Client: How does an antibody grip a surface where greasy side chains lie among charged and polar ones, which must give up water when covered? The site is on an acetyltransferase (GNAT) domain-containing protein from Bacillaceae.

The target sequence is: MDEITVAQMTFEEISPIVPYVIKGRMRVRNTENTIWFGAKLGDEIVGVVSCVLRRSYVYYNSDFVRKEYRKKGIYARLFEERDKFVLTLNRDLIKAKCTPNSLNHYLKNGFVATAKGRSLTPVERRI

The starting antibody Fv is: VH: QVQLVQSGAEVKKPGASVKVSCKAFGYTFTDHLIHWVRQAPGQGLEWVGWIYPYSGYTNYAQKFQGRVTMTRDTSISTAYMELSRLRSDDTAVYYCARLPGGRDRTYIWGQGTMVTVSS VL: DIQMTQSPSSVSASVGDRVTIACRASESIDDYLNWYQQRPGKAPQLLIYAASRLQSGVPSRFSGSGSGTDFTLTINSLQPEDFATYYCQQDVSLKLTFGGGTKLEIK

Co-folded model of the target and the binder:
């Protein structure tokens, strides 16, 4: 079954992935200013990204694809959907802190590293 | 010409529902939020919510949670706002609007749709 | 939600006067504040964005100032077409809010 759908979702809709995210040692935080994007295979949530509207920038967060579903282009689709939404917001700067696994994808999408971090690399992109 | 054209005036009784349409012209409908803003006679502007036409995702003012539903049909570049369980204080002009966002300073308001709720 | 408070609710003035309208946010919104003008029977029109930047086509007699929580719209040398209602609006959050409006009336 190769039919994966990617869409904006509520926190309630993506919440079944939270146990997997936490097991991967990542935090999940939902606020009034958080927008979620999820990938589904049937009724299963297999990947997630989020963006958070902050006062002077948008913060990209919660980038996660379940191990079994990696290397299938799902992350790139999630990233693209989030990018499309962010263009509707009144911000011209995007920031994130990248794991080693996500850094290359951010750089390929026009982000630049702003400092050398120990475990996370801060990046930004002006839009 | 960039334009938002709304459906015509409505007269409703308390307890009914109303659905206002907003058709977009002259720009890529899916690239921009559509806001809904209302104004009761002699009163100020009140934000109802927005819809992102690409995804259909919505964000509503708390006051309207549970009574408003915003939808769209991307094949005809049209957004909709449905307000249910109408009461007399829902009498207002309802606007759809594309407001400035990101790097784009352009904006457009629809002409407004008068909704009158009377017993 | 971020509350926006405008004062005064109305003001009477004569052509040629200088008018100042205030807007206060319940929390800091930096400079994410817009000012709109609404003439009777018409949709609102954007005057000022980012607290102080004039929208294209808006006369230079309009100016905006402020940041954080306190903002001001000033109209220098009032003209007959300026008699309208003015609204501030924050767009720092995903949920927008408007001020209550200030009606500017001819004296």
């Amino acid at each position: 079954m190769d039919e994966i759908t990617v869409a904006q979702m509520t926190f309630e809709e993506i919440s079944p992935i939270v146990p997997y995210v936490i097991k991967g040692r990542m935090r999940v935080r939902n606020t009034e200013n958080t927008i979620w994007f999820g990938a589904k295979l049937g009724d299963e949530i297999v990947g997630v990204v989020s963006c958070v509207l902050r006062r002077s920038y948008v913060y990209y967060n919660s980038d996660f694809v379940r191990k079994e579903y990696r290397k299938k282009g799902i992350y790139a689709r999630l990233f693209e959907e989030r990018d499309k939404f962010v263009l509707t917001l009144n911000r011209d700067l995007i920031k994130a802190k990248c794991t080693p696994n996500s850094l290359n994808h951010y750089l390929k999408n026009g982000f630049v590293a702003t400092a050398k971090g120990r475990s996370l690399t801060p990046v930004e992109r002006r839009i | 010409q960039v334009q938002l054209v709304q459906s015509g005036a409505e007269v409703k009784k308390p307890g009914a529902s109303v659905k206002v349409s907003c058709k977009a012209f002259g720009y890529t409908f899916t690239d921009h939020l559509i806001h809904w803003v209302r104004q009761a006679p002699g009163q100020g502007l009140e934000w109802v919510g927005w819809i992102y036409p690409y995804s259909g995702y919505t964000n509503y003012a708390q006051k309207f949670q549970g009574r408003v539903t915003m939808t769209r049909d991307t094949s005809i570049s049209t957004a909709y706002m449905e307000l249910s369980r109408l009461r007399s204080d829902d009498t207002a002009v309802y606007y759809c609007a594309r407001l400035p966002g990101g790097r784009d300073r352009t904006y457009i308001w629809g002409q407004g749709t008068m909704v009158t709720v009377s017993s | 939600d971020i509350q926006m408070t405008q004062s005064p609710s109305s003001v009477s003035a004569s052509v040629g006067d200088r008018v100042t309208i205030a807007c206060r946010a319940s929390e800091s919104i930096d400079d994410y504040l817009n000012w709109y003008q609404q003439r009777p029977g018409k949709a609102p029109q954007l005057l000022i964005y980012a607290a102080s930047r004039l929208q294209s086509g808006v006369p230079s007699r309009f100016s905006g100032s402020g940041s954080g929580t306190d903002f001001t719209l000033t109209i220098n040398s009032l003209q007959p077409e300026d008699f309208a209602t003015y609204y501030c609006q924050q767009d720092v959050s995903l949920k927008l809010t408007f001020g209550g409006g200030t009606k500017l009336e001819i004296k």

Consultant: Every structure and binding outcome here is a prediction from modelled complexes, with nothing measured. Numbering runs sequentially along each chain, not by an antibody scheme. At the start, VH CDR-H2 faces the target's Gln8 and the helix bearing Phe85, CDR-H3 reaches its Leu89 and Ile127, and VL meets its Arg55, Asn90 and Arg91. Each candidate is built on and compared with the best design so far, the template.

Client: How would binding shift if VH took on R103S?

Consultant: It is predicted to weaken. Arg103 in CDR-H3 rests against the target's Ile127 and hydrogen-bonds to its backbone. With serine, no reliable complex emerges, perhaps because so short a side chain cannot span that distance.

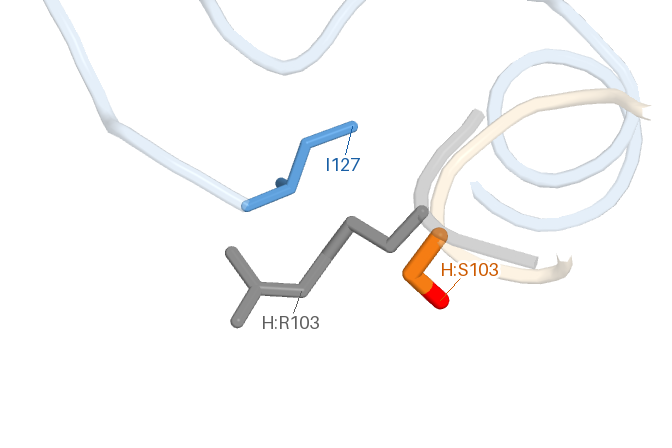
VH R103S is shown near target Ile127, with the old side chain gray, the new one orange and the target blue. Dashes in these pictures mark polar contacts in a single prediction; the text goes by what most predictions agree on, which may be fewer bonds.

Client: How is the favourability of binding affected by VH L33F and Y57N with VL S28G?

Consultant: It goes down in the prediction. VH Leu33 touches target Thr88, VH Tyr57 lies against Gln8 and Ile35, and the VL Ser28 backbone hydrogen-bonds to Arg55. This candidate's placement is uncertain, and the blame cannot be divided among its substitutions.

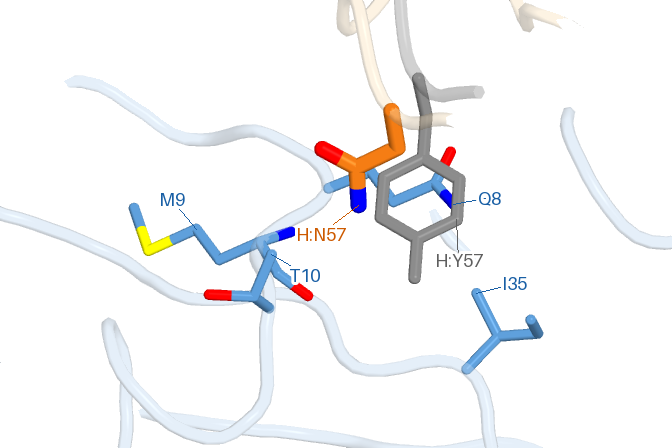
VH Y57N is shown with target Gln8, Met9, Thr10 and Ile35.

Client: Gain, loss or no change from VH Y54A?

Consultant: A predicted loss. Tyr54 leans on the target's helical Glu81 and Lys84 and hydrogen-bonds to them. Alanine has neither ring nor hydroxyl, which may be why the model finds no settled fit.

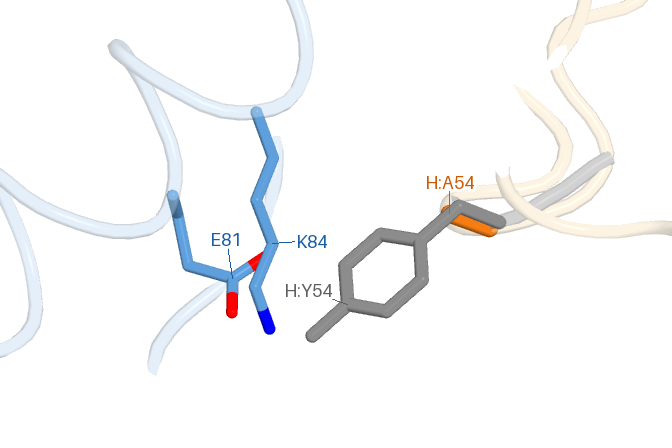
VH Y54A is shown with target Glu81 and Lys84.

Client: What would VH S55L do to binding?

Consultant: It is expected to weaken it. Ser55 nestles against target Gln8 and hydrogen-bonds to it. Leucine leaves the binding mode unresolved, plausibly because its side chain is bulkier and cannot make that bond.

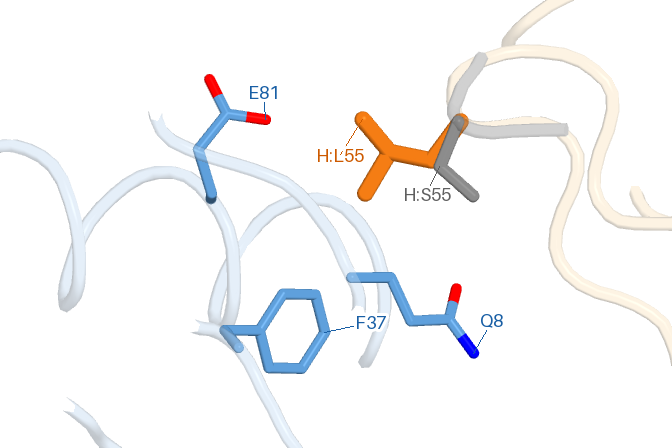
VH S55L is shown with target Gln8, Phe37 and Glu81.

Client: Does binding become more or less favourable with VH Y52D?

Consultant: Less, as modelled. Tyr52 covers Phe85 and Thr88 on the target helix, whereas the aspartate candidate cannot be placed with confidence. Burying a charge against that largely nonpolar patch is probably costly.

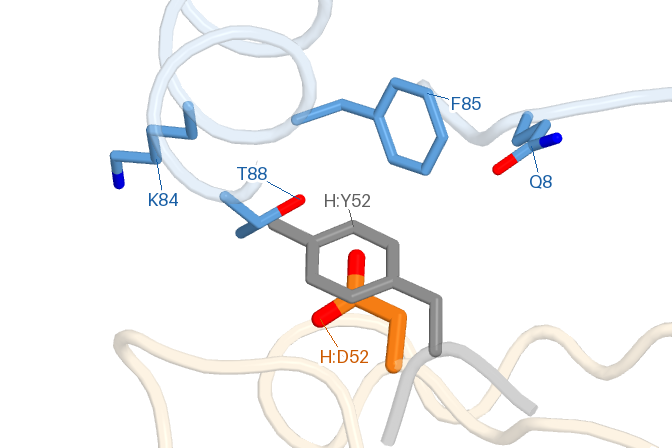
VH Y52D is shown with target Gln8, Lys84, Phe85 and Thr88.

Client: And VH Y52A: gain, loss or no change?

Consultant: A computed loss, with no dependable structure. Alanine brings no charge, so losing the ring over target Phe85 and Thr88 seems harmful in itself.

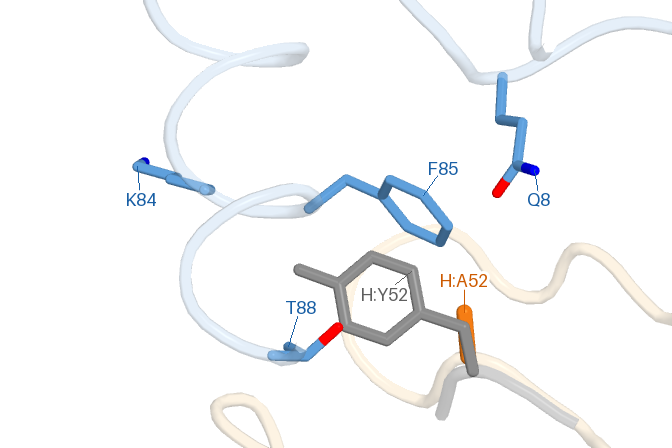
VH Y52A is shown with target Gln8, Lys84, Phe85 and Thr88.

Client: How would binding shift with VH S55Y plus VL E27Y and K95H?

Consultant: It is predicted to weaken. The substitutions remove the serine that hydrogen-bonds to target Gln8 and the glutamate that forms a salt bridge with target Arg55, while VL Lys95 has no steady partner in the template. The new contacts are unclear, and no single cause can be isolated.

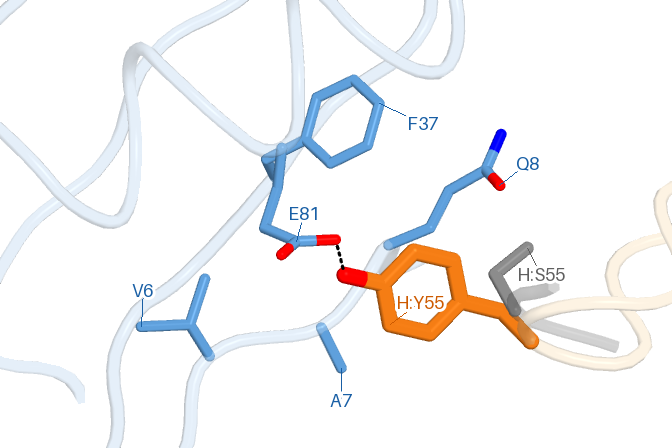
VH S55Y is shown with target Val6, Ala7, Gln8, Phe37 and Glu81.

Client: How does VH Y52N affect the favourability of binding?

Consultant: It goes down in the model, which offers no trustworthy arrangement. Neutral, polar asparagine apparently cannot replace tyrosine's broad face against target Phe85 and Thr88, an inference that also fits aspartate and alanine.

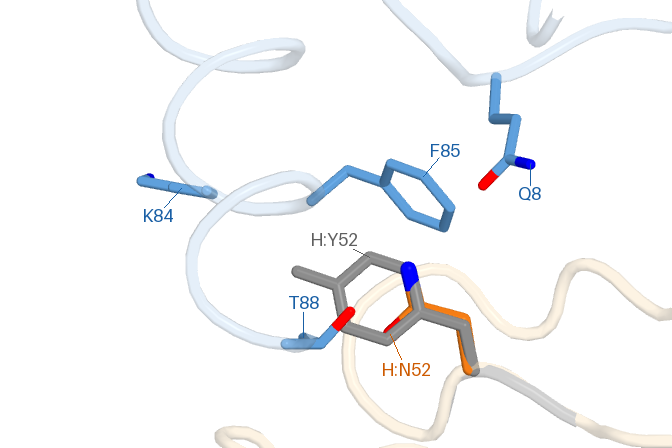
VH Y52N is shown with target Gln8, Lys84, Phe85 and Thr88.

Client: Gain, loss or no change from VH Y54G, Y57H and R105W together?

Consultant: A predicted loss. In the template, Tyr54 holds target Glu81 and Lys84, Tyr57 meets Gln8 and Ile35, and Arg105 only grazes Asn90. The candidate has no convincing docked position. Losing Tyr54 may contribute, given the alanine result, but the effects are entangled.

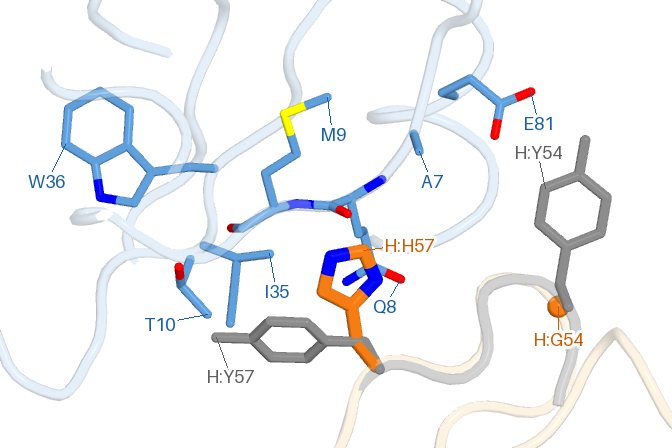
VH Y57H and Y54G are laid onto the template's pose, near target Gln8, Met9, Thr10, Ile35 and Glu81.

Client: How would binding shift if VH took on G102H?

Consultant: It is predicted to strengthen greatly, and this candidate becomes the template. Gly102 in CDR-H3 makes a backbone-to-backbone hydrogen bond with target Leu89, while His102 in this model merely brushes Asn90. VL Asp1 also comes near the like-charged target Glu32. These contacts do not explain the improvement.

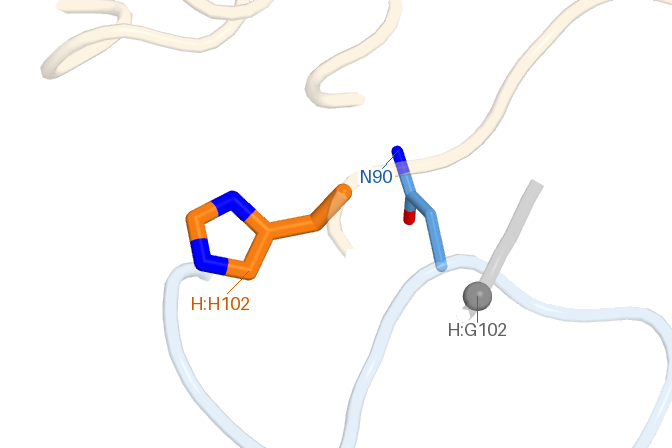
VH G102H is shown near target Asn90, with the old binder laid onto the new pose.

Client: How is the favourability of binding affected by VH Y57F?

Consultant: It goes up in the prediction, and Phe57 joins His102 in the template. Tyr57 by now lies along target Gln8, Met9 and Thr10, and phenylalanine keeps those contacts. The ring appears sufficient, and dropping the hydroxyl may spare the cost of stripping water from it.

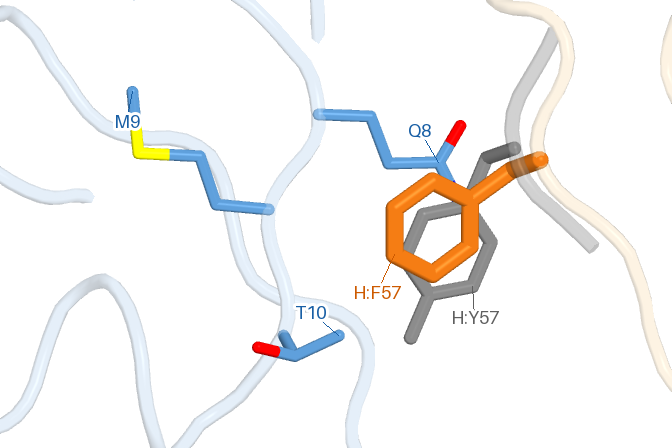
VH Y57F is shown with target Gln8, Met9 and Thr10.

Client: Gain, loss or no change from VL Y32D?

Consultant: A large predicted loss. Tyr32 in CDR-L1 presses against target Asn90 and Arg91, but aspartate scarcely reaches Arg55 and Arg91. An acid near arginines looks attractive, yet no salt bridge forms, and the lost packing probably dominates.

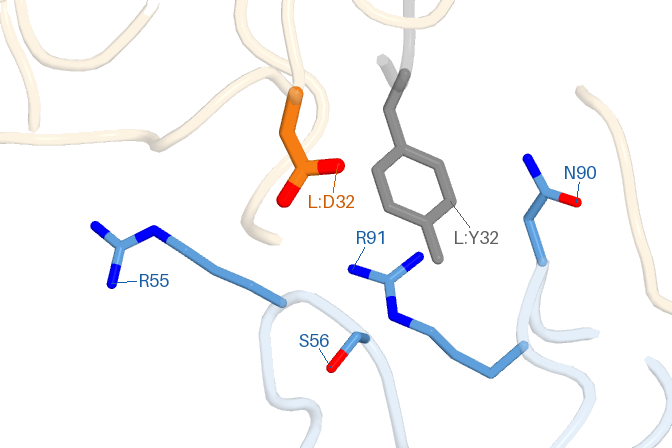
VL Y32D is shown with target Arg55, Ser56, Asn90 and Arg91.

Client: Would binding shift with VH D104S?

Consultant: It is expected to stay about the same, so the template keeps Asp104. Neither aspartate nor serine at this CDR-H3 position makes lasting contact with the target, which fits the indifference.

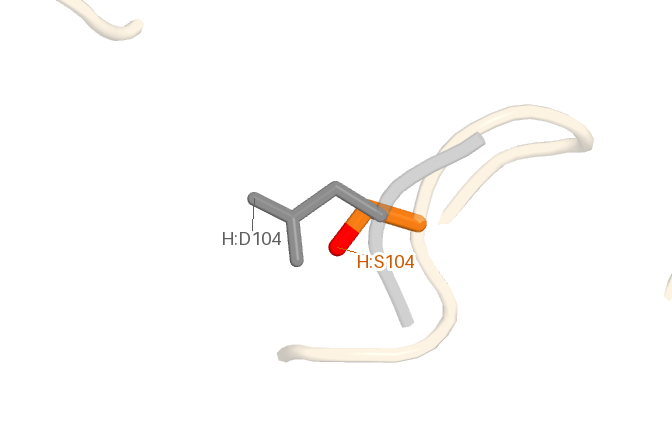
VH D104S is shown with no target residue close enough to draw.

Client: What happens to favourability with VH F57L and P100H plus VL Y32E?

Consultant: It falls sharply in the prediction, and no well-defined complex remains. In the template, VH Phe57 covers target Gln8 through Thr10, VH Pro100 skims Asn90, and VL Tyr32 rests on Asn90 and Arg91. The acid at VL 32 echoes Y32D, though any of these substitutions could contribute.

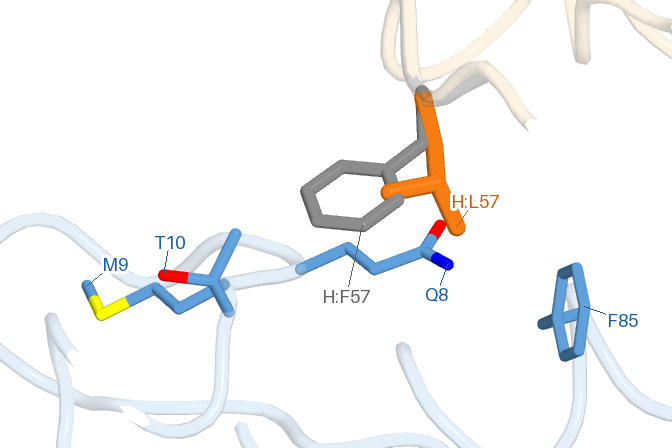
VH F57L is laid onto the template's pose, near target Gln8, Met9, Thr10 and Phe85.

Client: Gain, loss or no change from VH Y52D on the present template?

Consultant: A large computed loss. Tyr52 still sits over target Phe85 and Thr88, and aspartate again leaves the docking uncertain. The improvements elsewhere do not seem to make that ring dispensable.

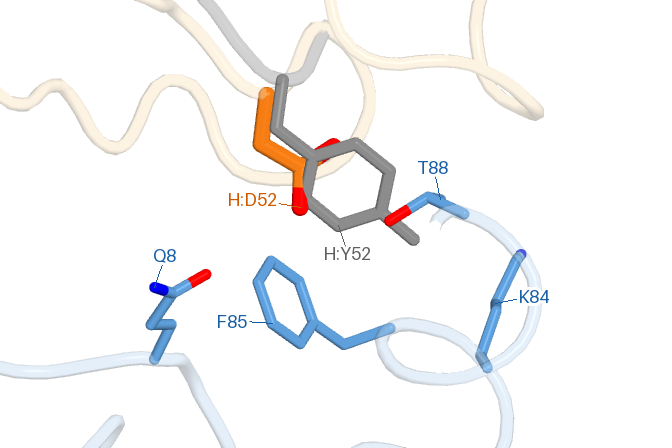
VH Y52D is shown with target Gln8, Lys84, Phe85 and Thr88.

Client: How would binding shift with VH S55T plus VL Y32L and D91L?

Consultant: It is predicted to strengthen, and all three enter the template. VH Thr55 keeps serine's hydrogen bond to target Gln8 and adds packing there, plausibly through its extra methyl group. VL Leu32 lies against target Arg55, where tyrosine favours Asn90 and Arg91. VL Leu91 gives up aspartate's hydrogen bonds to target Asn90 and only lightly meets Arg91.

Elsewhere, VH Pro100 settles against target Asn90 and VL Ser93 hydrogen-bonds to target Asn33, while VH Tyr54 lets go of Glu81. The credit belongs to the combination, since no candidate separates its parts.

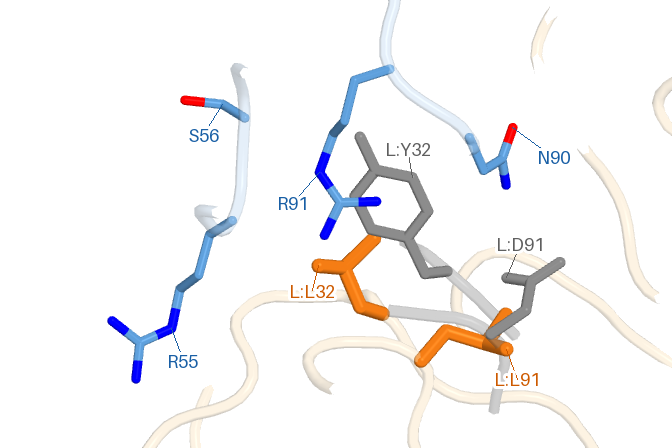
VL Y32L and D91L are shown with target Arg55, Ser56, Asn90 and Arg91.

Client: How is the favourability of binding affected by VH L33Y?

Consultant: It drops steeply in the model, so leucine stays. Leu33 in CDR-H1 fits against target Thr88, and tyrosine yields no credible placement. The larger ring may crowd the helix. That is consistent with the candidate containing L33F, although it has other substitutions too.

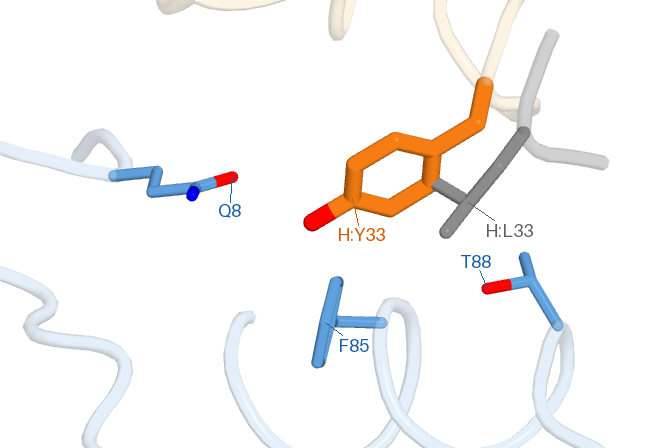
VH L33Y is shown with target Gln8, Phe85 and Thr88.

Client: Which design ranks best overall?

Consultant: The one carrying VH S55T, Y57F and G102H with VL Y32L and D91L. It is predicted to bind far better than the start, with a confidently modelled interface.

Its sequence is: VH: QVQLVQSGAEVKKPGASVKVSCKAFGYTFTDHLIHWVRQAPGQGLEWVGWIYPYTGFTNYAQKFQGRVTMTRDTSISTAYMELSRLRSDDTAVYYCARLPGHRDRTYIWGQGTMVTVSS VL: DIQMTQSPSSVSASVGDRVTIACRASESIDDLLNWYQQRPGKAPQLLIYAASRLQSGVPSRFSGSGSGTDFTLTINSLQPEDFATYYCQQLVSLKLTFGGGTKLEIK

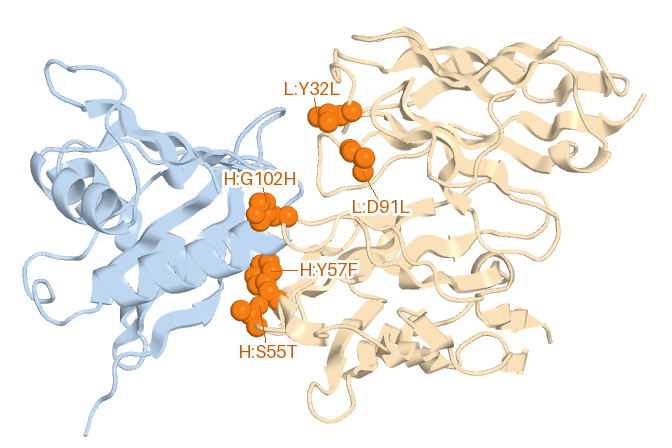
The whole complex is shown with the target pale blue, the binder pale orange and the side chains that differ from the start as orange spheres.

Client: What does this target want from a binder?

Consultant: The predictions favour nonpolar cover for the target helix at Phe85 and Thr88, supplied by aromatic VH Trp50 and Tyr52 and aliphatic Leu33. Beside these, they favour VH Tyr54 against target Lys84, a small hydroxyl-bearing residue at VH 55 for Gln8, and phenylalanine at VH 57 along Gln8 through Thr10.

In CDR-H3 they favour histidine at 102 and arginine at 103. In the final model, unlike the one where it first appears, His102 makes backbone hydrogen bonds with target Leu87 and Leu89, contacts Leu87 and Ile127, and hydrogen-bonds to Asp92. VH Arg103 rests on target Leu87, and VH Arg105 pairs with Asp92.

In VL, the favoured design surrounds target Arg55 with a salt bridge from Glu27 and packing from Asp30, Leu32 and Val92. VL Leu94 meets target Leu53 and Leu89, and VL Lys95 pairs with target Glu32.

The predictions argue against small replacements for the rings at VH 52 and 54, serine at VH 103, bulky side chains at VH 55, an aromatic ring at VH 33, and an acid at VL 32, however inviting the nearby arginines look.